# Side-chain swaps in a nanobody modelled against a DUF4268 domain-containing protein

## The target and its site

The target was a DUF4268 domain-containing protein from the Terrabacteria group, possibly a single domain of a longer chain.

Target sequence: MSENLYFWTEFNKVVLEKGKPFNIRKPYTDAWYDVAIGTSEAQISIRLISKKHIIVELYINNSKELFDKLFSQKDEIEKELGFKMQWKRLDDMKASRIQYFIKGLDFDNKDNYPDLMSKIIEKVVVLKNVFPKYI

Starting nanobody sequence: EVQLAESGGGLVEPGGSLRLSCAASGRTISDYTLGWGRQAPGKQRELVATITLVGLTIYVDSVKGRFTISRDNAKNTVYLQMNSLKPEDTAVYYCNAFDYESTSDEGTSWGQGTQVTVSS

Predicted structure:
């Protein structure tokens, strides 16, 4: 079983245990897991980078206009979130990313998975509650 | 560096109430998102309530309507009012401060904890 597939399989169990605050996805081998926010222009993306971190981000697939609209409201958004994020327009790419980082992911040391997954769920819920107000 | 000290834990019967306090020092809490987590024996610590710089609160479903988080920036203190306590609320309760300027979970500080026991 791939490491990503194992992670997402366990992650779905934790999401269900916490009362299913967002819809779960079928686990795949991909390093990412998407959560809908109510528009086709963006979604929440959870990305796994072993030996480095997990990224919880708003992924804007192809709209610098949406990125710029959100960026003009950055301070208000971040005050509602309760934390700052890294805002990456990525002018050389179609996508833009607004990222938060969770440290300690290591596929060779799975003891902290429940802690990591709780942190992921917490941030996903906050992003899902706040960003749609400003899109 | 912010230091956090919890107080107000104790033994209480089911249906009872407790008010936890967390005194911060070293830094003012005005630049922090604050929270309370708990850890029951044999379980992972879970964050149960948070309050942002602008007073927005978030609770886990198991405590909604029973627990209220509040902050008093002038006293550099965060509170957790716990009503209608149940045996499943038994845990060590930890105060949490998250540096608003951080873009990663490395900006989190935790206190030493205070025991809450809900038992007949």
């Amino acid at each position: 079983m791939s490491e990503n597939l194992y992670f997402w399989t366990e992650f779905n169990k934790v999401v269900l245990e916490k009362g299913k605050p967002f819809n779960i996805r079928k686990p795949y081998t991909d390093a990412w897991y998407d959560v809908a926010i109510g528009t086709s222009e963006a979604q929440i993306s959870i990305r796994l980078i072993s030996k480095k971190h997990i990224i919880v981000e708003l992924y804007i697939n192809n709209s610098k206009e949406l990125f710029d609209k959100l960026f003009s409201q950055k301070d208000e958004i971040e005050k509602e979130l309760g934390f700052k994020m890294q805002w990456k327009r990525l002018d050389d790419m179609k996508a833009s990313r607004i990222q938060y980082f969770i440290k300690g992911l290591d596929f060779d040391n799975k003891d902290n998975y429940p802690d990591l997954m709780s942190k992921i769920i917490e941030k996903v819920v906050v992003l899902k509650n706040v960003f749609p107000k400003y899109i | 560096e912010v230091q956090l000290a919890e107080s107000g834990g104790g033994l209480v019967e089911p249906g009872g109430s407790l008010r936890l306090s967390c005194a911060a020092s070293g830094r003012t809490i005005s630049d922090y998102t604050l929270g309370w987590g708990r850890q029951a024996p044999g379980k992972q610590r879970e964050l149960v309530a948070t309050i942002t710089l602008v007073g927005l609160t978030i609770y886990v479903d198991s405590v909604k309507g029973r627990f209220t988080i509040s902050r008093d920036n002038a006293k550099n203190t965060v509170y957790l009012q716990m009503n209608s306590l149940k045996p499943e609320d038994t845990a060590v309760y930890y105060c949490n401060a998250f540096d608003y300027e951080s873009t990663s979970d490395e900006g989190t500080s935790w206190g030493q904890g205070t025991q809450v026991t809900v038992s007949s």

The site comprised a helix bearing Glu78, Lys79 and Glu80, the loop from Gly82 to Met85, strand residues Gln86 and Tyr100 to Ile102, and a helix bearing Lys119 and Glu122. All structures and effects reported here were predictions from a structural model, plausible but never verified by measurement.

Both chains were numbered sequentially, without an antibody numbering scheme. Every swap was made in the binder, and each design was built on and compared with the best so far, called the parent.

## CDR3 and the CDR2 contacts

Design 1 carried p.Phe98Arg/p.Asp105Gln, and the predicted verdict was a large loss. Binder Phe98 had made no steady contact. Binder Asp105, however, had formed a salt bridge with target Lys119, rested against Ile102 and hydrogen-bonded to target residues 100, 101 and 103. Removing its charge may have mattered, but the variant had no reliable pose, and neither swap was tested alone.

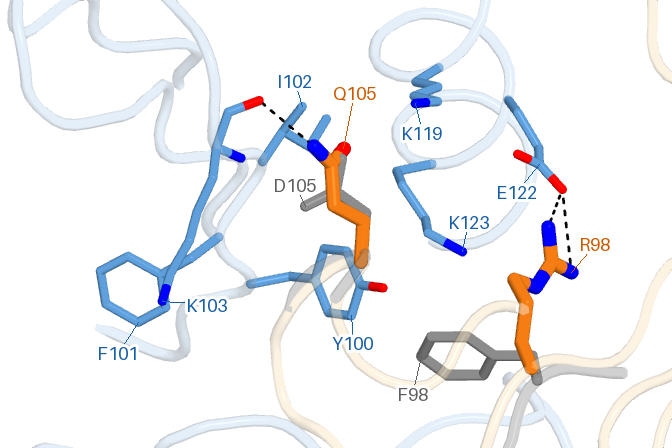
The p.Phe98Arg/p.Asp105Gln swaps near target Tyr100, Phe101, Lys119 and Lys123, with old side chains gray, new ones orange and target residues blue. Only one of the repeated predictions is pictured each time, with dashes for its possible hydrogen bonds; a bond that most other predictions lack is treated as absent in the text.

For design 2, p.Val54Ile, predicted affinity stayed about level. Valine and isoleucine both lay against target Lys79, whose long aliphatic stem can accommodate a nonpolar neighbor. The extra carbon reached no new partner, and the parent was kept.

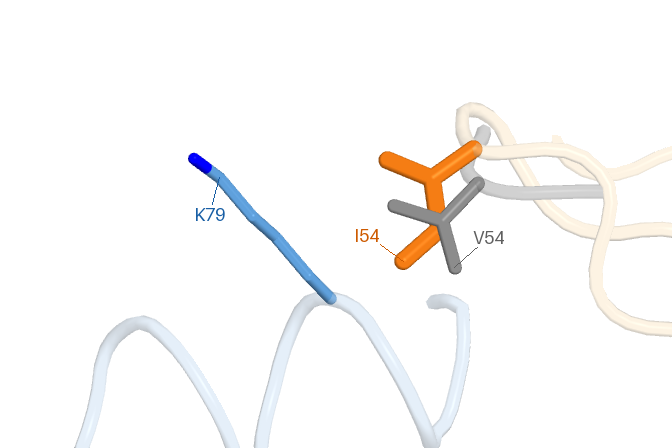
The p.Val54Ile swap beside target Lys79.

When p.Phe98Gln/p.Asp105Pro was introduced in design 3, predicted affinity fell sharply, and the binder could not be placed with confidence. Proline lacks both the charge that had paired with target Lys119 and a backbone NH, so it plausibly disturbed the hydrogen bonding along the target strand. The contribution of binder Gln98 was unresolved.

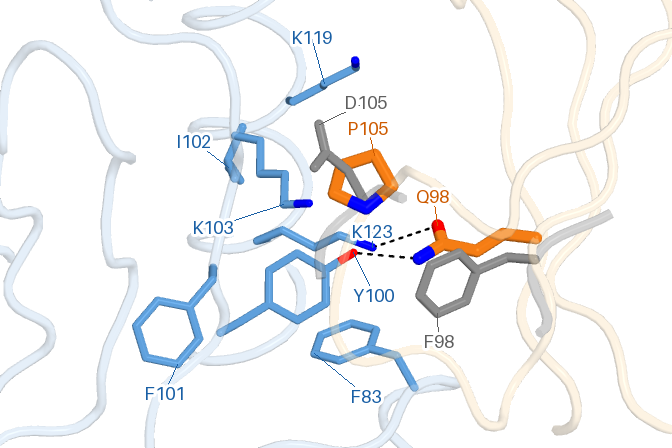
The p.Phe98Gln/p.Asp105Pro swaps near target Phe83, Tyr100, Phe101 and Lys119.

The computed outcome for design 4, p.Val54Gly/p.Phe98Asn, was a large loss, with no dependable binding geometry. Glycine removed the side chain that had met target Lys79, while asparagine put a small polar group in place of an aromatic ring. Either could have been responsible.

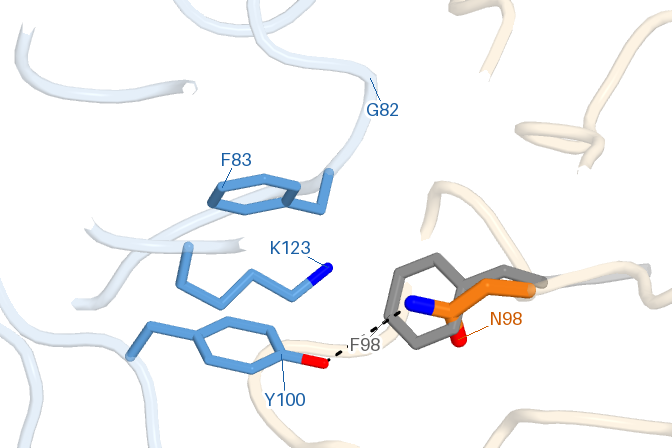
The p.Phe98Asn swap near target Gly82, Phe83, Tyr100 and Lys123.

Design 5, p.Val54Ile/p.Ile58Val, was predicted to be a stronger binder and became the parent. Binder residue 54 still leaned on target Lys79, while shortening residue 58 removed a faint contact with target Val126. Since p.Val54Ile alone had been neutral, these contacts did not explain the gain.

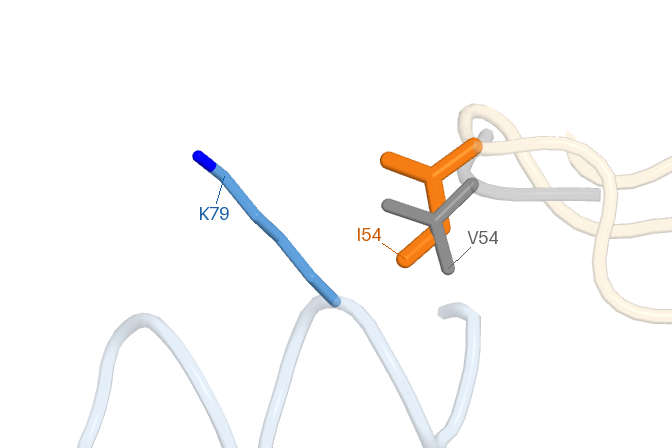
The p.Val54Ile swap next to target Lys79.

Under p.Phe98Leu, in design 6, the modelled interface became stronger, and the swap was carried forward. Phenylalanine had only grazed target Lys123, whereas leucine settled against target Phe83. The branched, nonpolar side chain presumably fitted beside that ring more readily than a bulky phenyl group.

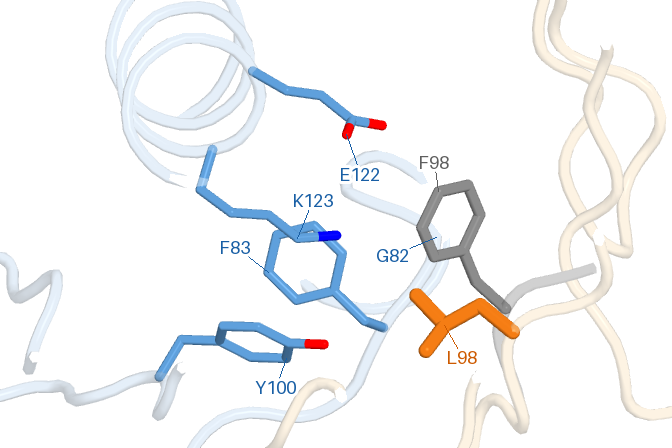
The p.Phe98Leu swap near target Phe83, Tyr100 and Lys123.

## The Gly82 loop, the strands and their surroundings

Design 7 combined p.Thr33Ile/p.Thr52Ser, and the predicted verdict was a large loss, without a credible pose. Both binder threonines had rested on target Gly82, and Thr33 had hydrogen-bonded to its backbone. Glycine leaves the main chain accessible to small polar groups. Isoleucine had no hydroxyl to offer it, and serine had less surface to cover it, so either swap may have hurt.

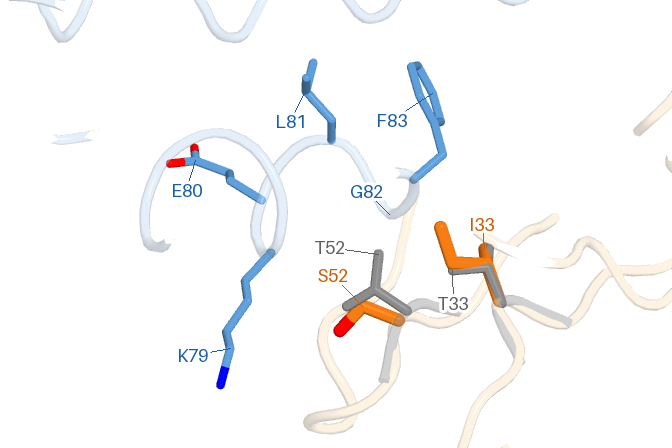
The p.Thr33Ile/p.Thr52Ser swaps near target Glu80, Gly82 and Phe83, with the variant laid onto the parent's pose.

For design 8, p.Ser102Tyr/p.Ser104Phe/p.Asp105Tyr, predicted affinity dropped steeply, and no trustworthy pose emerged. Binder Ser102 had been peripheral, but Ser104 had lain against target Phe101 and hydrogen-bonded through its backbone to target Tyr100. The new aromatic rings may have crowded this close approach, and the charge facing target Lys119 was also gone.

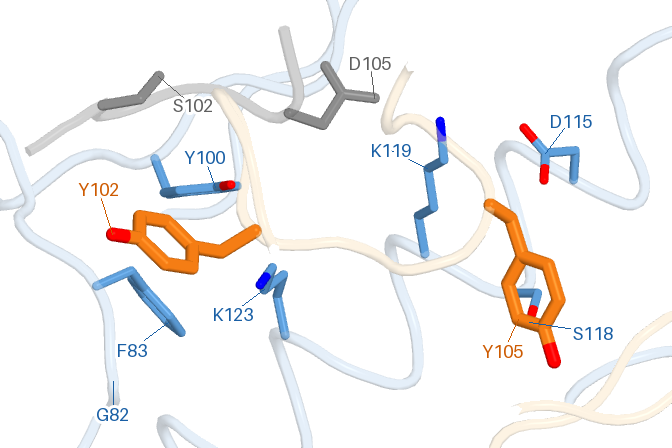
The p.Ser102Tyr/p.Asp105Tyr swaps near target Phe83, Tyr100 and Lys119, with the variant superimposed on the parent's pose.

When design 9 introduced p.Thr33Val/p.Ile54Thr/p.Leu56Trp, predicted affinity fell far below the parent's. Valine kept the shape of binder Thr33 but lost the hydroxyl suited to the backbone of target Gly82. The other swaps added polarity against target Lys79 and bulk against Glu80. With the pose uncertain, these effects could not be separated.

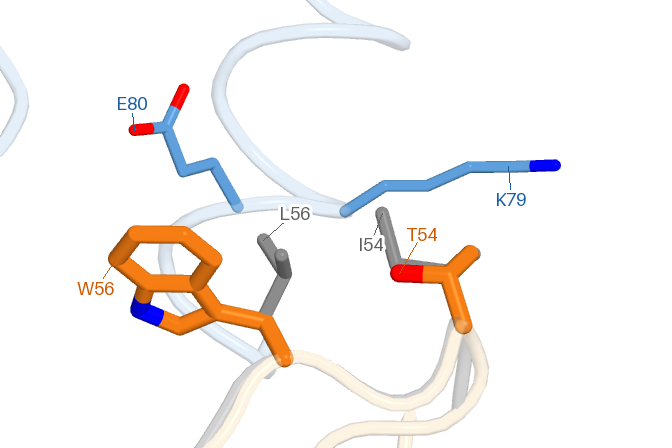
The p.Ile54Thr/p.Leu56Trp swaps by target Lys79 and Glu80, with the variant overlaid on the parent's pose.

The computed outcome for design 10, p.Val58Ile, was essentially a wash, and the parent stood. Isoleucine restored the glancing contact with target Val126, which apparently mattered little. This also cautioned against crediting the gain in design 5 to binder Val58 alone.

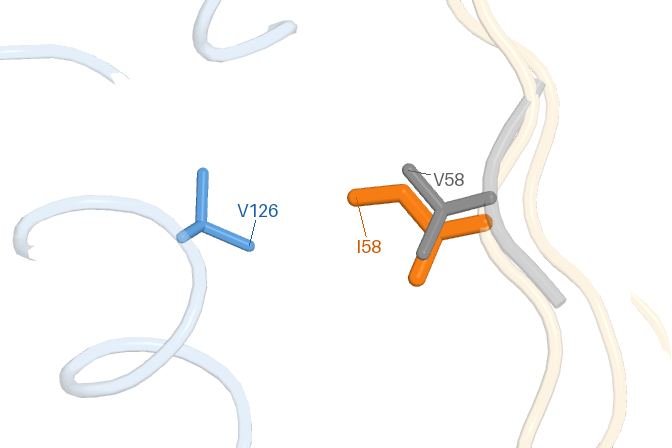
The p.Val58Ile swap near target Val126.

Design 11, p.Thr33Gln/p.Glu101Asp/p.Thr103Ile, was predicted to be a far weaker binder and lacked a well-defined pose. Binder Glu101 had formed a salt bridge with target Lys84, which the shorter aspartate might have struggled to reach. Binder Thr103 had lain along target residues 84 to 86 and hydrogen-bonded to Gln86, a role poorly suited to isoleucine. Glutamine at binder position 33 may also have been too long for the space by target Gly82.

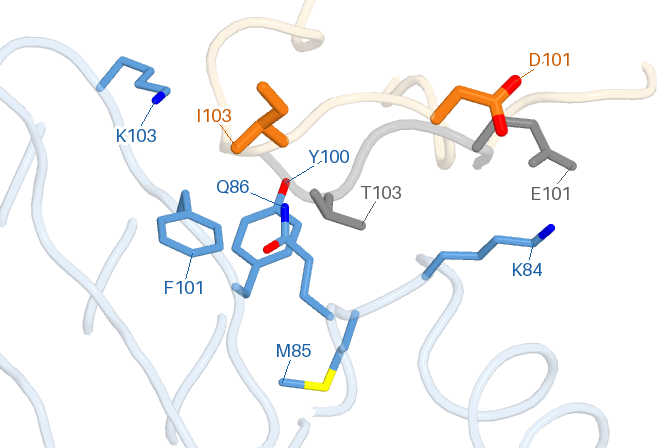
The p.Glu101Asp/p.Thr103Ile swaps near target Lys84, Met85, Gln86 and Phe101, with the variant laid onto the parent's pose.

Under p.Tyr100Ile/p.Ser102Leu/p.Ser104Ile, in design 12, the modelled interface became much weaker and the binder's placement unreliable. The ring of binder Tyr100 had spread across target Glu78, Lys79 and Gly82 to Lys84, and isoleucine probably could not cover that surface. Enlarging both serines may have added to the loss.

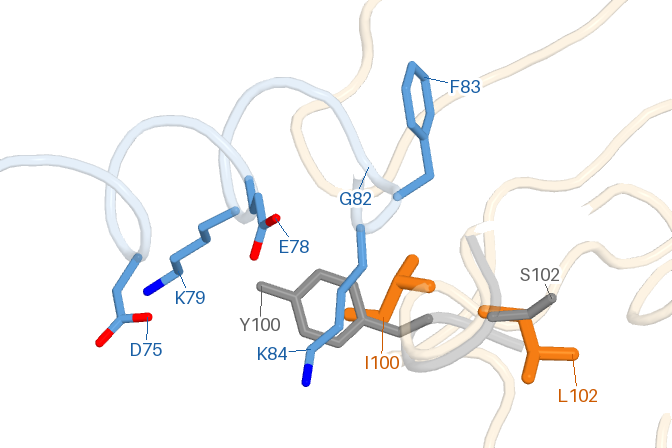
The p.Tyr100Ile/p.Ser102Leu swaps near target Glu78, Lys79, Phe83 and Lys84.

Design 13 paired p.Thr52Ile/p.Ser104Asp, and the predicted verdict was a large loss. The swaps added bulk at the contact with target Gly82 and a negative charge beside the nonpolar ring of target Phe101. Both were plausible liabilities, but no convincing pose was available to distinguish them.

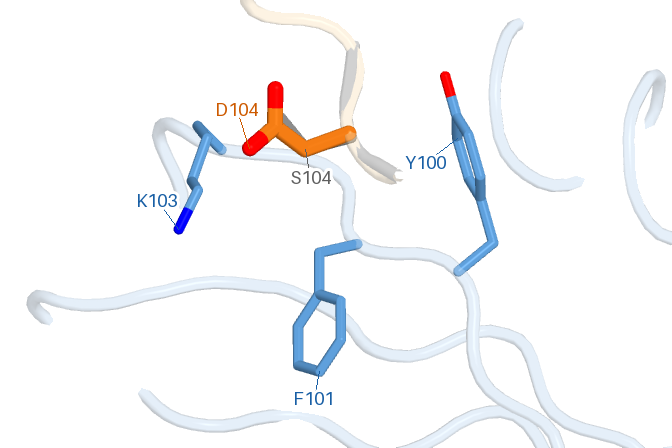
The p.Ser104Asp swap near target Tyr100, Phe101 and Lys103.

## Around target Lys79, Phe83 and Tyr100

For design 14, p.Val58Ile/p.Leu98His/p.Ser102Gln, predicted affinity rose, and all three swaps passed into the new parent. Binder residue 98 exchanged its contact with target Phe83 for one with target Tyr100, a reasonable partner for histidine's polar ring. Binder Gln102, like the serine before it, only brushed target Phe83, Lys84 and Tyr100, while Ile58 skimmed Val126. Because p.Val58Ile alone had been neutral, the other two swaps were the likelier contributors, although neither was isolated.

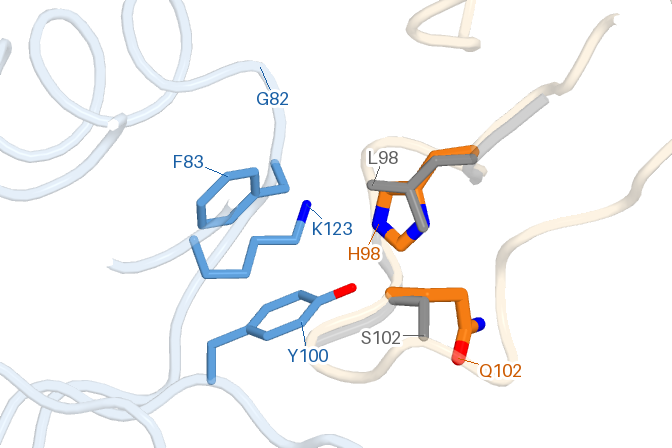
The p.Leu98His/p.Ser102Gln swaps near target Gly82, Phe83, Tyr100 and Lys123.

When p.Tyr100Phe was introduced in design 15, predicted affinity held, and the parent was retained. Phenylalanine lost the hydrogen bond to the backbone of target Lys79, but covered the same residues and kept the main-chain hydrogen bond with target Lys84. The ring therefore seemed to matter more than the hydroxyl.

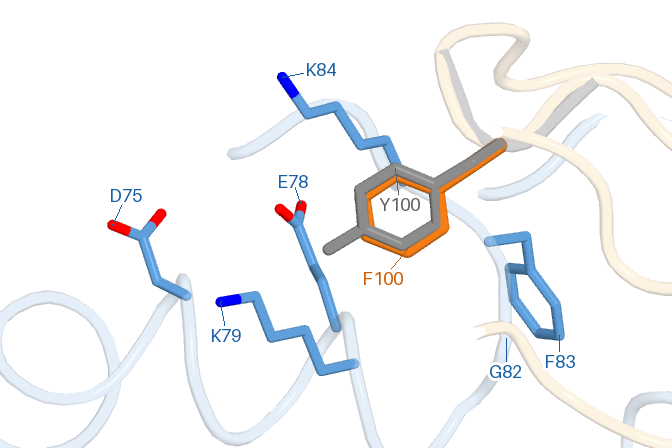
The p.Tyr100Phe swap among target Glu78, Lys79, Gly82, Phe83 and Lys84.

The computed outcome for design 16, p.Ile54Gly/p.Gln102Ser, was a large loss. Glycine retained only a trace of the contact with target Lys79, whereas binder residue 102 made the same marginal contacts as before. Lost packing at position 54 was the more visible explanation and agreed with design 4, but an effect of the serine could not be excluded.

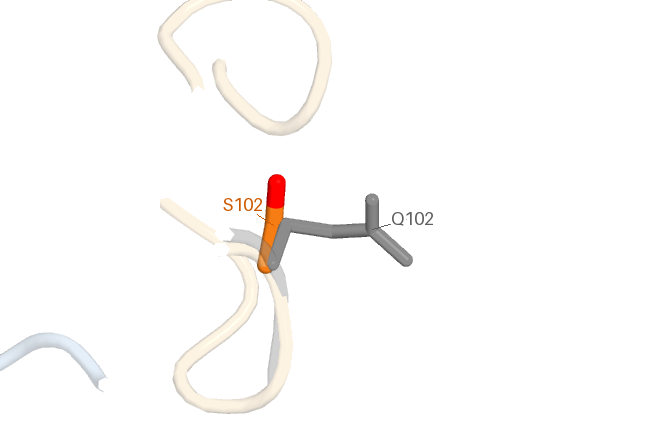
The p.Gln102Ser swap, with no target residue close enough to be drawn.

Design 17, p.His98Asn, was predicted to be a weaker binder and was not kept. Histidine had sat against target Tyr100, whereas asparagine only just reached that residue and target Lys123. Polarity alone was apparently insufficient, and the smaller amide probably supplied too little contact surface.

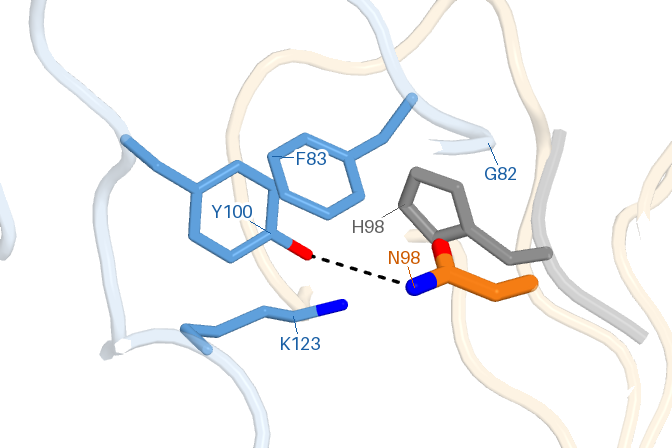
The p.His98Asn swap near target Phe83, Tyr100 and Lys123.

## The interface as a whole

Design 14 was the best overall, with a confidently modelled interface and far stronger predicted binding than the starting nanobody. Its net changes were p.Val54Ile/p.Phe98His/p.Ser102Gln, position 58 having returned to isoleucine.

Final nanobody sequence: EVQLAESGGGLVEPGGSLRLSCAASGRTISDYTLGWGRQAPGKQRELVATITLIGLTIYVDSVKGRFTISRDNAKNTVYLQMNSLKPEDTAVYYCNAHDYEQTSDEGTSWGQGTQVTVSS

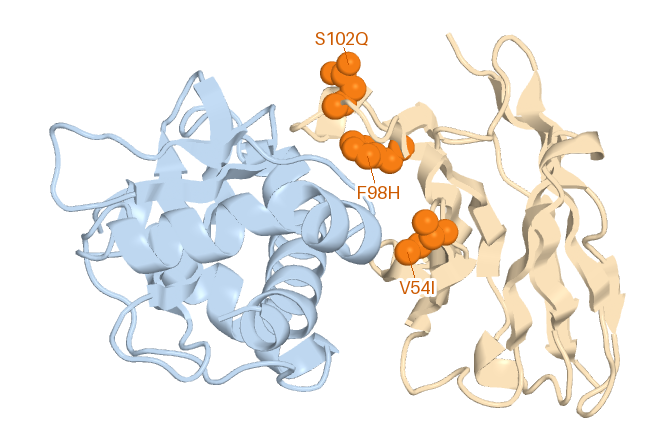
The final complex, with the target pale blue, the binder pale orange and side chains that differ from the start shown as orange spheres.

The predictions favored an interface carried mainly by CDR3. Binder position 100 suited an aromatic ring, tyrosine or phenylalanine, across target Glu78, Lys79 and Gly82 to Lys84. Position 98 suited leucine against target Phe83 or histidine against target Tyr100. The best designs kept binder Glu101 and Asp105 opposite target Lys84 and Lys119, with compact Thr103 and Ser104 between them and backbone hydrogen bonds running along the target strand.

Outside CDR3, the predictions favored threonines at binder positions 33 and 52 against target Gly82, valine or isoleucine at 54 against Lys79, and leucine at 56 against Glu80. Position 58 accepted valine or isoleucine, and the peripheral position 102 accommodated serine or glutamine.

Changes to avoid, by these predictions, included asparagine at binder position 98, glycine at 54, loss of the hydroxyl at 33, the ring at 100 or the charge at 105, and bulky or charged residues at 104. Except for asparagine at 98, these were tested only in combination, so their individual costs remained inferences.